# Shaping a nanobody to a DNA repair methyltransferase

Target, methylated-DNA--protein-cysteine methyltransferase from Actinomycetes: MTLVRTVLDAPAPIGALTLGVTETGLAVVAFGRRPEVVERAAARLGESLADGDGGAAAAQLTEYLAGTRRVFDVPLDWSLTAGSQRRVLETLYDTVPFGATATYGQLAARSGLGRAHTAARGVGSIMGSNPLPVVVPCHRVLGSDTLGGFGGGRATKEWLLALEGVLTPALDLGPL

Starting nanobody: EVQLVESGGGLVQAGGSLRLSCVASGIDSLSPIMAWYRQPPGNERDWVATIVNEVTFYADSVKGRFTVSRDNAKNTLYLQMNSLEPEDTATYYCWDVSRNIWGQGTLVTVSS

Computed backbone of the complex, before any changes:
Amino acid sequence: MTLVRTVLDAPAPIGALTLGVTETGLAVVAFGRRPEVVERAAARLGESLADGDGGAAAAQLTEYLAGTRRVFDVPLDWSLTAGSQRRVLETLYDTVPFGATATYGQLAARSGLGRAHTAARGVGSIMGSNPLPVVVPCHRVLGSDTLGGFGGGRATKEWLLALEGVLTPALDLGPL
Amino acid sequence: EVQLVESGGGLVQAGGSLRLSCVASGIDSLSPIMAWYRQPPGNERDWVATIVNEVTFYADSVKGRFTVSRDNAKNTLYLQMNSLEPEDTATYYCWDVSRNIWGQGTLVTVSS
């Protein structure tokens, strides 16, 4: 089995994404020019590493980041996920579409982790370990009163939410 | 067919201000993602600011001095540049990111 690595250019401030794609589908996304992240993913999966063009996953991420795609329909390879982490990430992927959000507590409840404060904190930890950000939309998971954290940095989370029409300024749009 | 035209560049003393405009023609509305880049003499093109819908992002070197905005009724993107410094000297380019269309640039020269 081969993990195909590619780097996509993305608009600033995002700059770039690095992807890993298996025969099953998109397996890993990293923010930045991070070929070492995909190399570590290959080692974890016991797969050989090759460079290539990333196929449909690369094309669809390019379209999404340009603002011309809202829905991904590429296959995902969930092999870097396990247990309750996978269940939470699959629930997120299935239930929080473009332009929608969920709180950590809501996602915990939907994922069968319960409603306690510790379940919400567990979801927060899982968001930080998401191997498929953007496509599995951890940027759409927010705190009750806050934007919450994000592994790709606050500016990237704000950018993705702004693209999706979620994060809008309350300020005047300029003179009339 | 679709064109972006920058204007408002010129010579200004350090500490001064300029407002750049980028007018889009051949389209009904600006793209959701619009940006300003600049190319200093003899250097590569650098990112300045991006507006995604109504949310703004800035390079560290211009935060607090530059403001990007849009007027969708006029199909115009603006860059207000305050407290200009000699290192801001560059050709400034407008980019319609969603359509991948660049303007031809407007020169800003900041003298000390």

The site combines the target's helical residues Ala66, Glu158, Trp159, Ala162 and Leu163 with loops at Pro11–Pro13, Gly67–Thr68 and Leu167–Pro169. It offers mostly nonpolar surface, plus backbone groups available for hydrogen bonding.

All structures and outcomes here are model predictions, not experimental findings. Nanobody numbering is sequential, following no antibody scheme. Mutations are always in the nanobody, and each round is compared with the reference, the best design so far.

## Around the target's Pro11 and Ala66

Problem: Round 1 puts valine in place of Ile33, which touches target Ala66, Trp159 and Leu163, and alanine in place of Ser98, which hydrogen-bonds to Ala66's backbone. What happens?

Solution: Predicted affinity rises, making this the reference. Val33 loses Leu163 and Ala98 loses the bond, but nanobody Pro32 reaches target Gly67, Tyr37 bonds to Ala12's backbone, and Trp95 meets Pro11. Smaller side chains may allow closer seating, though neither mutation is isolated.

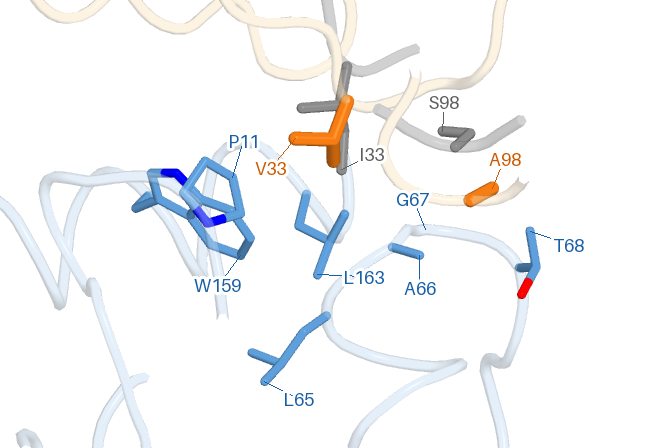
Valine in place of Ile33 and alanine in place of Ser98 near target Ala66 and Trp159, with old side chains gray, new ones orange and target residues blue. In every panel, a dashed line is a polar contact in that particular model; the text counts only contacts that most of the models share.

Problem: Thr50 touches target Pro11 and bonds to Ala12's backbone, while Val55 touches Ala162 and Thr168. How do valine in place of Thr50 and asparagine in place of Val55 fare?

Solution: The pair ranks about level, so the reference stays. Val50 rests against Ala12, and Asn55 keeps only Ala162. Nanobody Asn53 loses its Ala162 bond, but Val33 gains Pro11, so gains may offset losses.

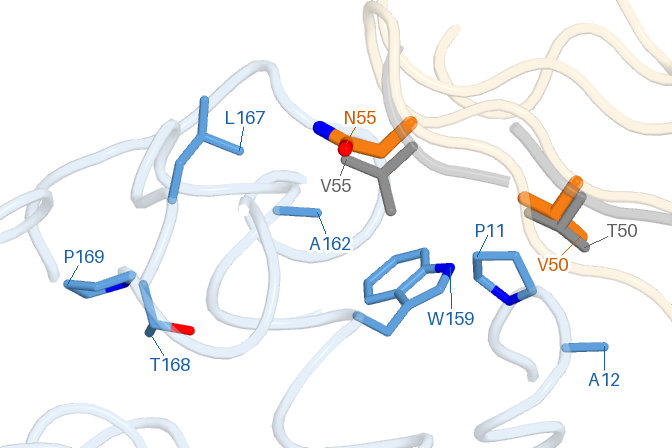
Valine in place of Thr50 and asparagine in place of Val55, with target Ala12 and Ala162.

Problem: Val97 contacts target Pro11 and Ala66. What does alanine in place of Val97 do?

Solution: It is computed to be favorable and is carried forward. Ala97 keeps Ala66, while nanobody Val33 picks up Pro11 and Tyr37 loses its bond. Removing the branch probably relieves crowding.

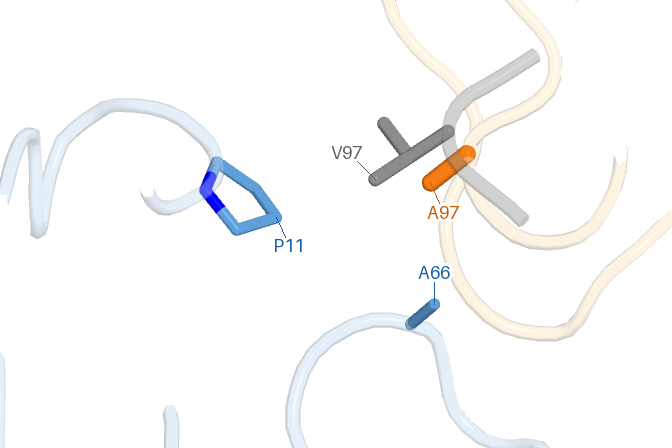
Alanine in place of Val97, beside target Pro11 and Ala66.

## CDR2 and its neighbors along the target's Trp159 helix

Problem: Round 4 has asparagine in place of Pro32, phenylalanine in place of Asn53, tyrosine in place of Phe57 and isoleucine in place of Ala97. Respectively, the old residues meet target Gly67; the Ala162 and Leu163 backbone; Pro13, Glu158 and Trp159; and Ala66. What follows?

Solution: The design ranks far lower, with no reliable binding geometry. Phe53 cannot make asparagine's hydrogen bonds and Ile97 restores bulk, but the cause remains uncertain.

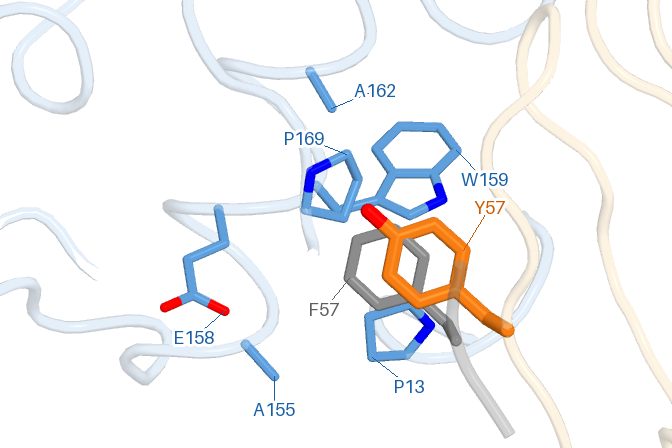
Tyrosine in place of Phe57, near target Pro13, Glu158 and Trp159.

Problem: Consider threonine in place of Asp28, proline in place of Ser31, glycine in place of Glu54 and proline in place of Thr56. Only Glu54 has a steady target contact, with Pro169. Which way does the prediction move?

Solution: These mutations are expected to enhance affinity, and all enter the reference. Gly54 merely grazes Pro169 and the others remain off the target, so contacts do not explain the gain. Prolines may stiffen the loops, or shedding negative charge may help.

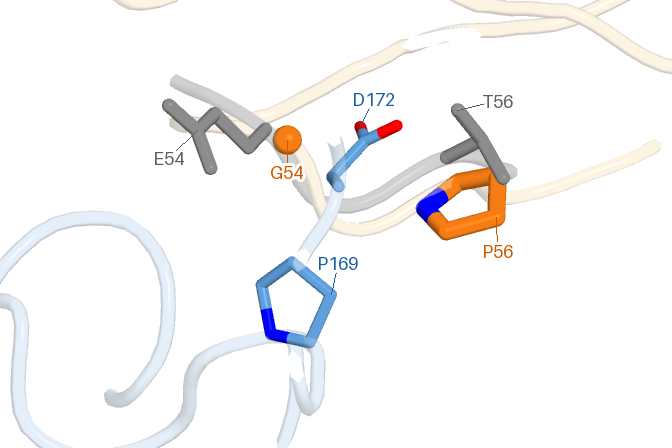
Glycine in place of Glu54 and proline in place of Thr56, with target Pro169 and Asp172.

Problem: Val52 sits against target Trp159, Ala162 and Leu163, and Phe57 against Pro13, Glu158 and Trp159. What comes of phenylalanine in place of Val52 with tyrosine in place of Phe57?

Solution: Predicted affinity falls sharply, and the complex cannot be modelled confidently. Both side chains grow, so either may overcrowd the helix face.

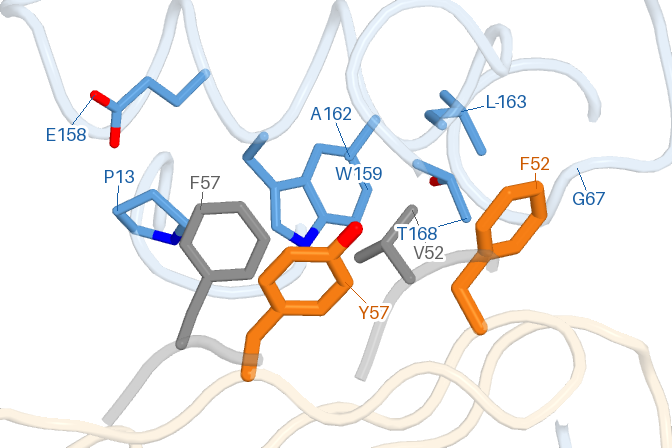
Phenylalanine in place of Val52 and tyrosine in place of Phe57, around target Trp159 and Ala162.

Problem: Val52 has those same partners, and Gly54 brushes target Pro169. What about leucine in place of Val52 and valine in place of Gly54?

Solution: This is computed to be strongly unfavorable. Leu52 keeps valine's partners, but Val54 makes no steady contact, nanobody Asn53 loses both backbone bonds, and Val55 leaves target Thr168. Added bulk at either position may displace the loop.

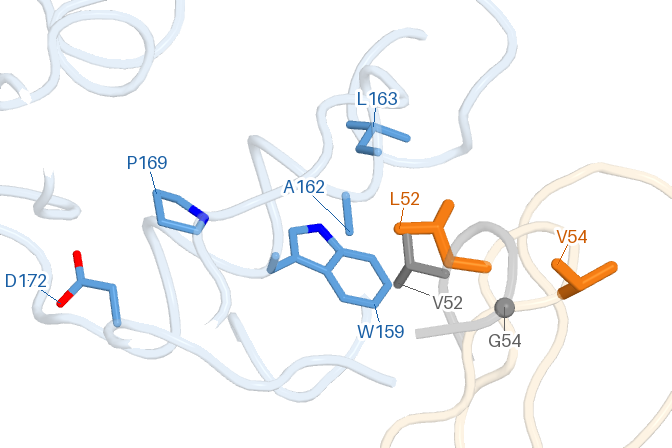
Leucine in place of Val52 and valine in place of Gly54, with target Ala162, Leu163 and Pro169.

Problem: Round 8 tries isoleucine in place of Thr50, threonine in place of Asn53, aspartate in place of Val55 and glycine in place of Ala98. Thr50 and Asn53 bond to target backbone, Val55 touches Ala162 and Thr168, and Ala98 skims Ala66 and Thr68. How does it rank?

Solution: It ranks much lower and has no dependable placement. Altering both hydrogen-bonding residues while putting charge beside nonpolar surface may be too much together.

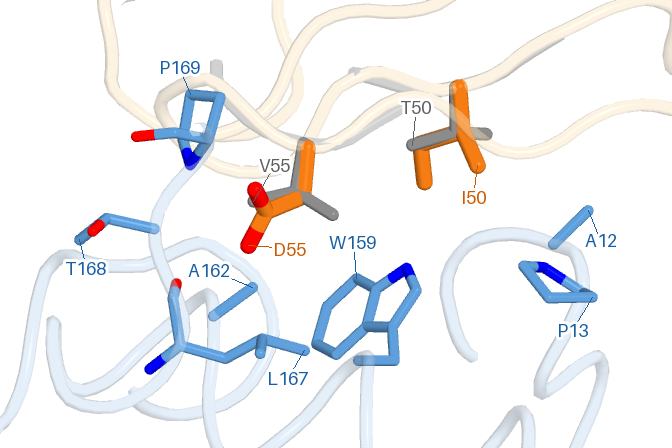
Isoleucine in place of Thr50 and aspartate in place of Val55, overlaid on the reference pose near target Ala12 and Ala162.

Problem: Take phenylalanine in place of Val33, alanine in place of Gly54, tryptophan in place of Val55 and histidine in place of Phe57. Val33 touches target Pro11, Ala66 and Trp159, while the others span Pro13, the helix and Thr168–Pro169. What is predicted?

Solution: The set is expected to reduce affinity greatly, and no trustworthy complex emerges. A ring may not fit at position 33, though the other mutations could contribute.

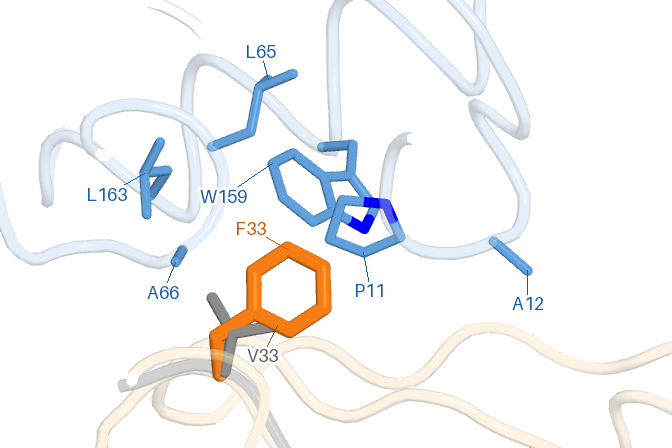
Phenylalanine in place of Val33, overlaid on the reference pose among target Pro11, Ala66 and Trp159.

## The CDR2 tip and CDR3

Problem: Val55 meets target Ala162 and Thr168. How does tyrosine in place of Val55 compare?

Solution: Predicted affinity is essentially unchanged, and valine stays. Tyr55 keeps Ala162 and trades Thr168 for Leu167, suggesting an edge position with room to spare.

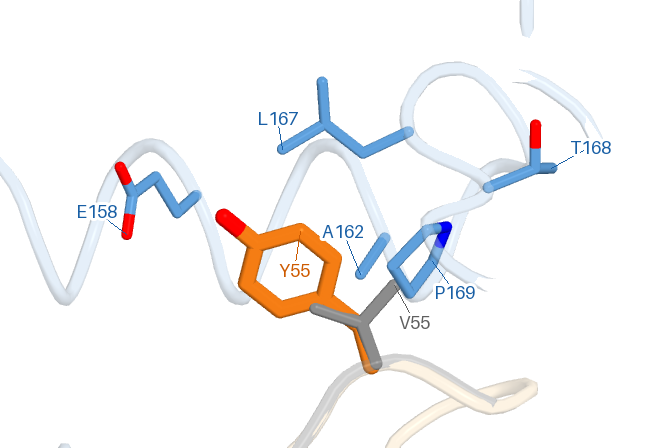
Tyrosine in place of Val55, near target Ala162, Leu167 and Thr168.

Problem: With Val55 still on target Ala162 and Thr168, and Ala98 skimming Ala66 and Thr68, what do isoleucine in place of Val55 and histidine in place of Ala98 bring?

Solution: The pair ranks lower. Ile55 adds Leu167 and Pro169, and His98 leans on Thr68, so extra contact does not ensure improvement. Since position 55 tolerates tyrosine, histidine is a plausible but unproven cause.

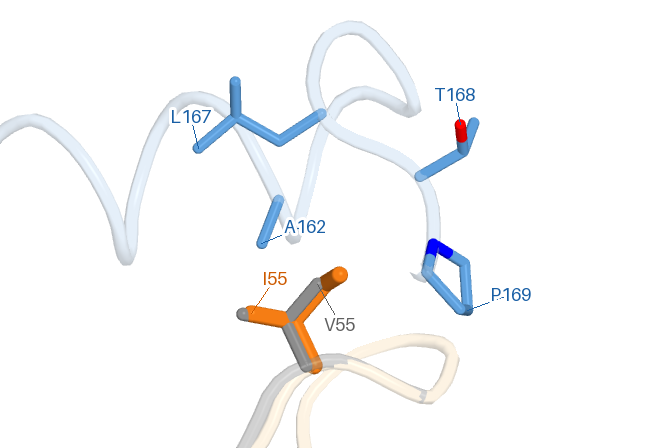
Isoleucine in place of Val55, with target Ala162 and Leu167–Pro169.

Problem: Trp95 rests on target Pro11. What is the effect of tyrosine in place of Trp95?

Solution: Predicted affinity falls. Tyr95 has no steady target contact, although nanobody Phe57 gains Ala162. Tryptophan's larger ring probably supplies the reach to cover the proline.

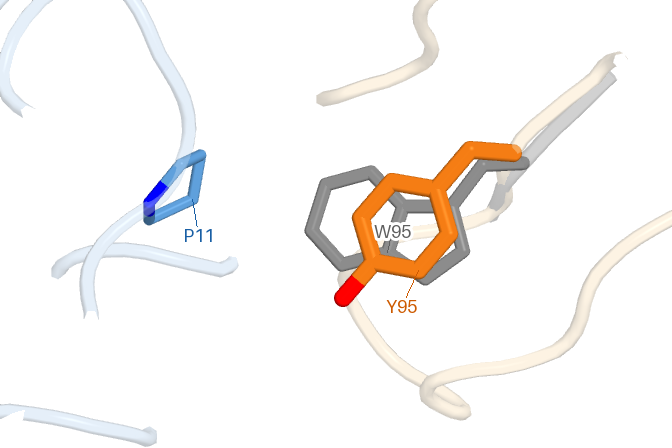
Tyrosine in place of Trp95, with target Pro11.

Problem: Gly54 only brushes target Pro169. How does asparagine in place of Gly54 fare?

Solution: It is computed to be roughly neutral, so glycine remains. Asn54 contacts Pro169 more fully, apparently to little benefit. Like glycine, asparagine suits tight turns.

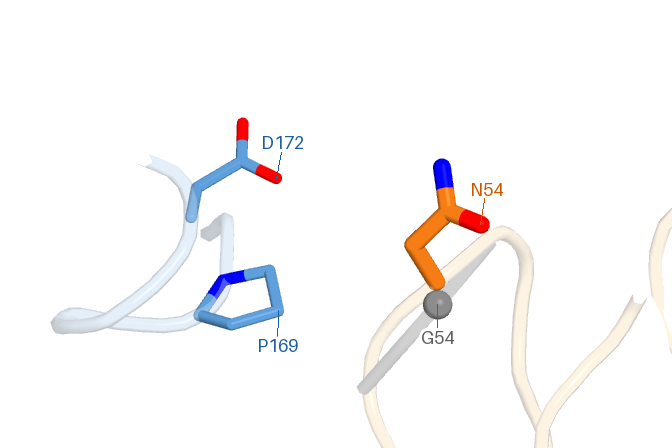
Asparagine in place of Gly54, near target Pro169 and Asp172.

Problem: Round 14 has serine in place of Pro31, glutamate in place of Gly54, valine in place of Ala97 and threonine in place of Ala98. Pro31 is off the target, Gly54 grazes Pro169, Ala97 touches Ala66, and Ala98 skims Ala66 and Thr68. What results?

Solution: The combination is expected to reduce affinity. Glu54 meets Pro169, Val97 shifts to Pro11, and Thr98 bonds to Ala66's backbone. However, nanobody Val33 and Trp95 lose Pro11 and Pro32 loses Gly67, suggesting that a bulkier CDR3 holds its neighbors away.

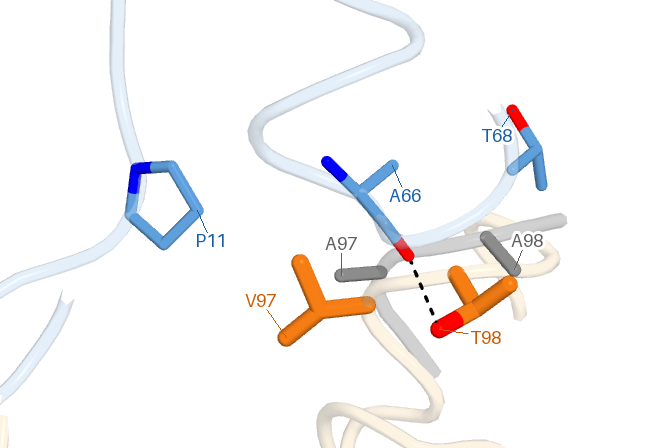
Valine in place of Ala97 and threonine in place of Ala98, with target Pro11, Ala66 and Thr68.

Problem: Gly54 is by target Pro169 and Ala97 on Ala66. What about just glutamate in place of Gly54 and valine in place of Ala97?

Solution: Predicted affinity falls steeply. Glu54 hardly reaches Pro169, Val97 touches Pro11 and Ala66, and nanobody Phe57 gains Ala162. The direction agrees with round 3, but contacts do not explain why the drop exceeds round 14's.

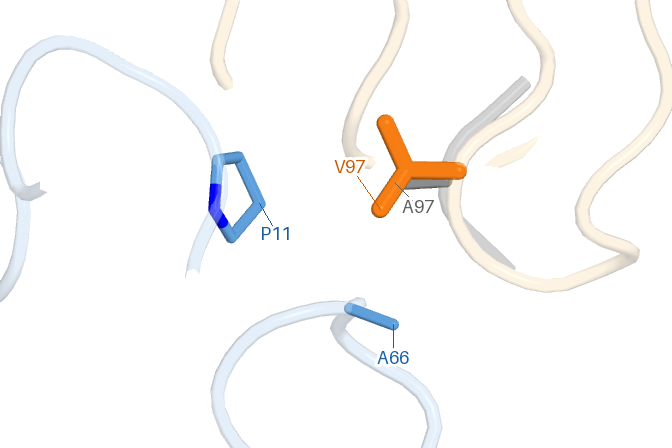
Valine in place of Ala97, between target Pro11 and Ala66.

## CDR1 and CDR2, from the target's Gly67 to Pro13

Problem: Consider glycine in place of Pro32, valine in place of Ile51, glutamine in place of Gly54 and methionine in place of Phe57. Pro32 touches target Gly67, Ile51 lacks steady contact, Gly54 brushes Pro169, and Phe57 covers Pro13, Glu158 and Trp159. Where does this rank?

Solution: It ranks far lower. Gly32 loses Gly67, Val51 stays off the target, Gln54 grazes Pro169, and Met57 keeps phenylalanine's partners. Exchanging rigid rings for flexible residues may be costly, though no mutation is isolated.

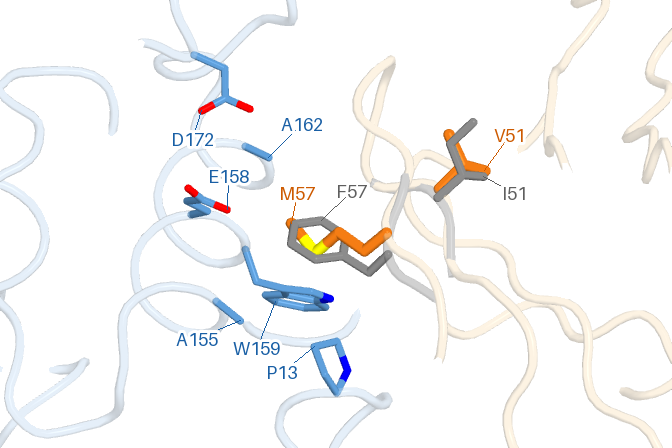
Methionine in place of Phe57 and valine in place of Ile51, with target Pro13, Glu158 and Trp159.

## The whole interface

The best design combines the mutations of rounds 1, 3 and 5. It ranks far higher than the start, with a confidently predicted interface.

Final nanobody: EVQLVESGGGLVQAGGSLRLSCVASGITSLPPVMAWYRQPPGNERDWVATIVNGVPFYADSVKGRFTVSRDNAKNTLYLQMNSLEPEDTATYYCWDAARNIWGQGTLVTVSS

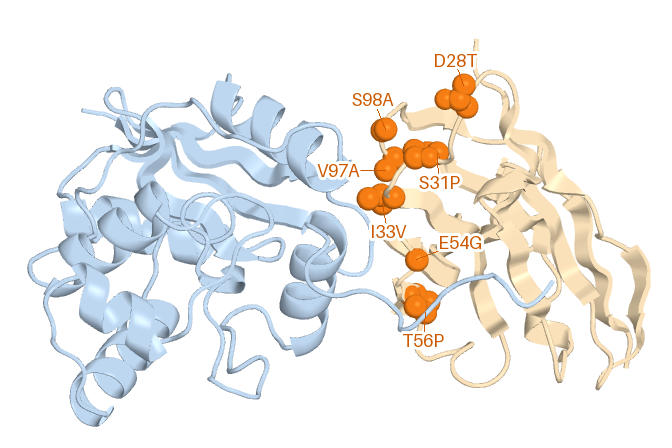
The final complex, with the target pale blue, the nanobody pale orange and side chains differing from the start as orange spheres.

The predictions favor compact nonpolar side chains around the target's Pro11 and Ala66: nanobody Val33, Ala97 and Ala98, flanked by Pro32 on Gly67 and the large Trp95 ring on Pro11. Single mutations directly support Ala97 and Trp95.

Along the target's Trp159 helix, they favor keeping small Val52, aromatic Phe57 and Asn53, which bonds to the Ala162 and Leu163 backbone. These are only ever changed alongside other residues, so the evidence is weaker. Nanobody Trp47 and Thr50 hold the target's Ala12 loop, although a variant lacking Thr50's bond ranks about level.

Nanobody position 54 accepts glycine or asparagine, and position 55 valine or tyrosine. The predictions argue against added bulk at 97, probably also at 33 and 52, against a smaller ring at 95, and against enlarging side chains simply to add contacts.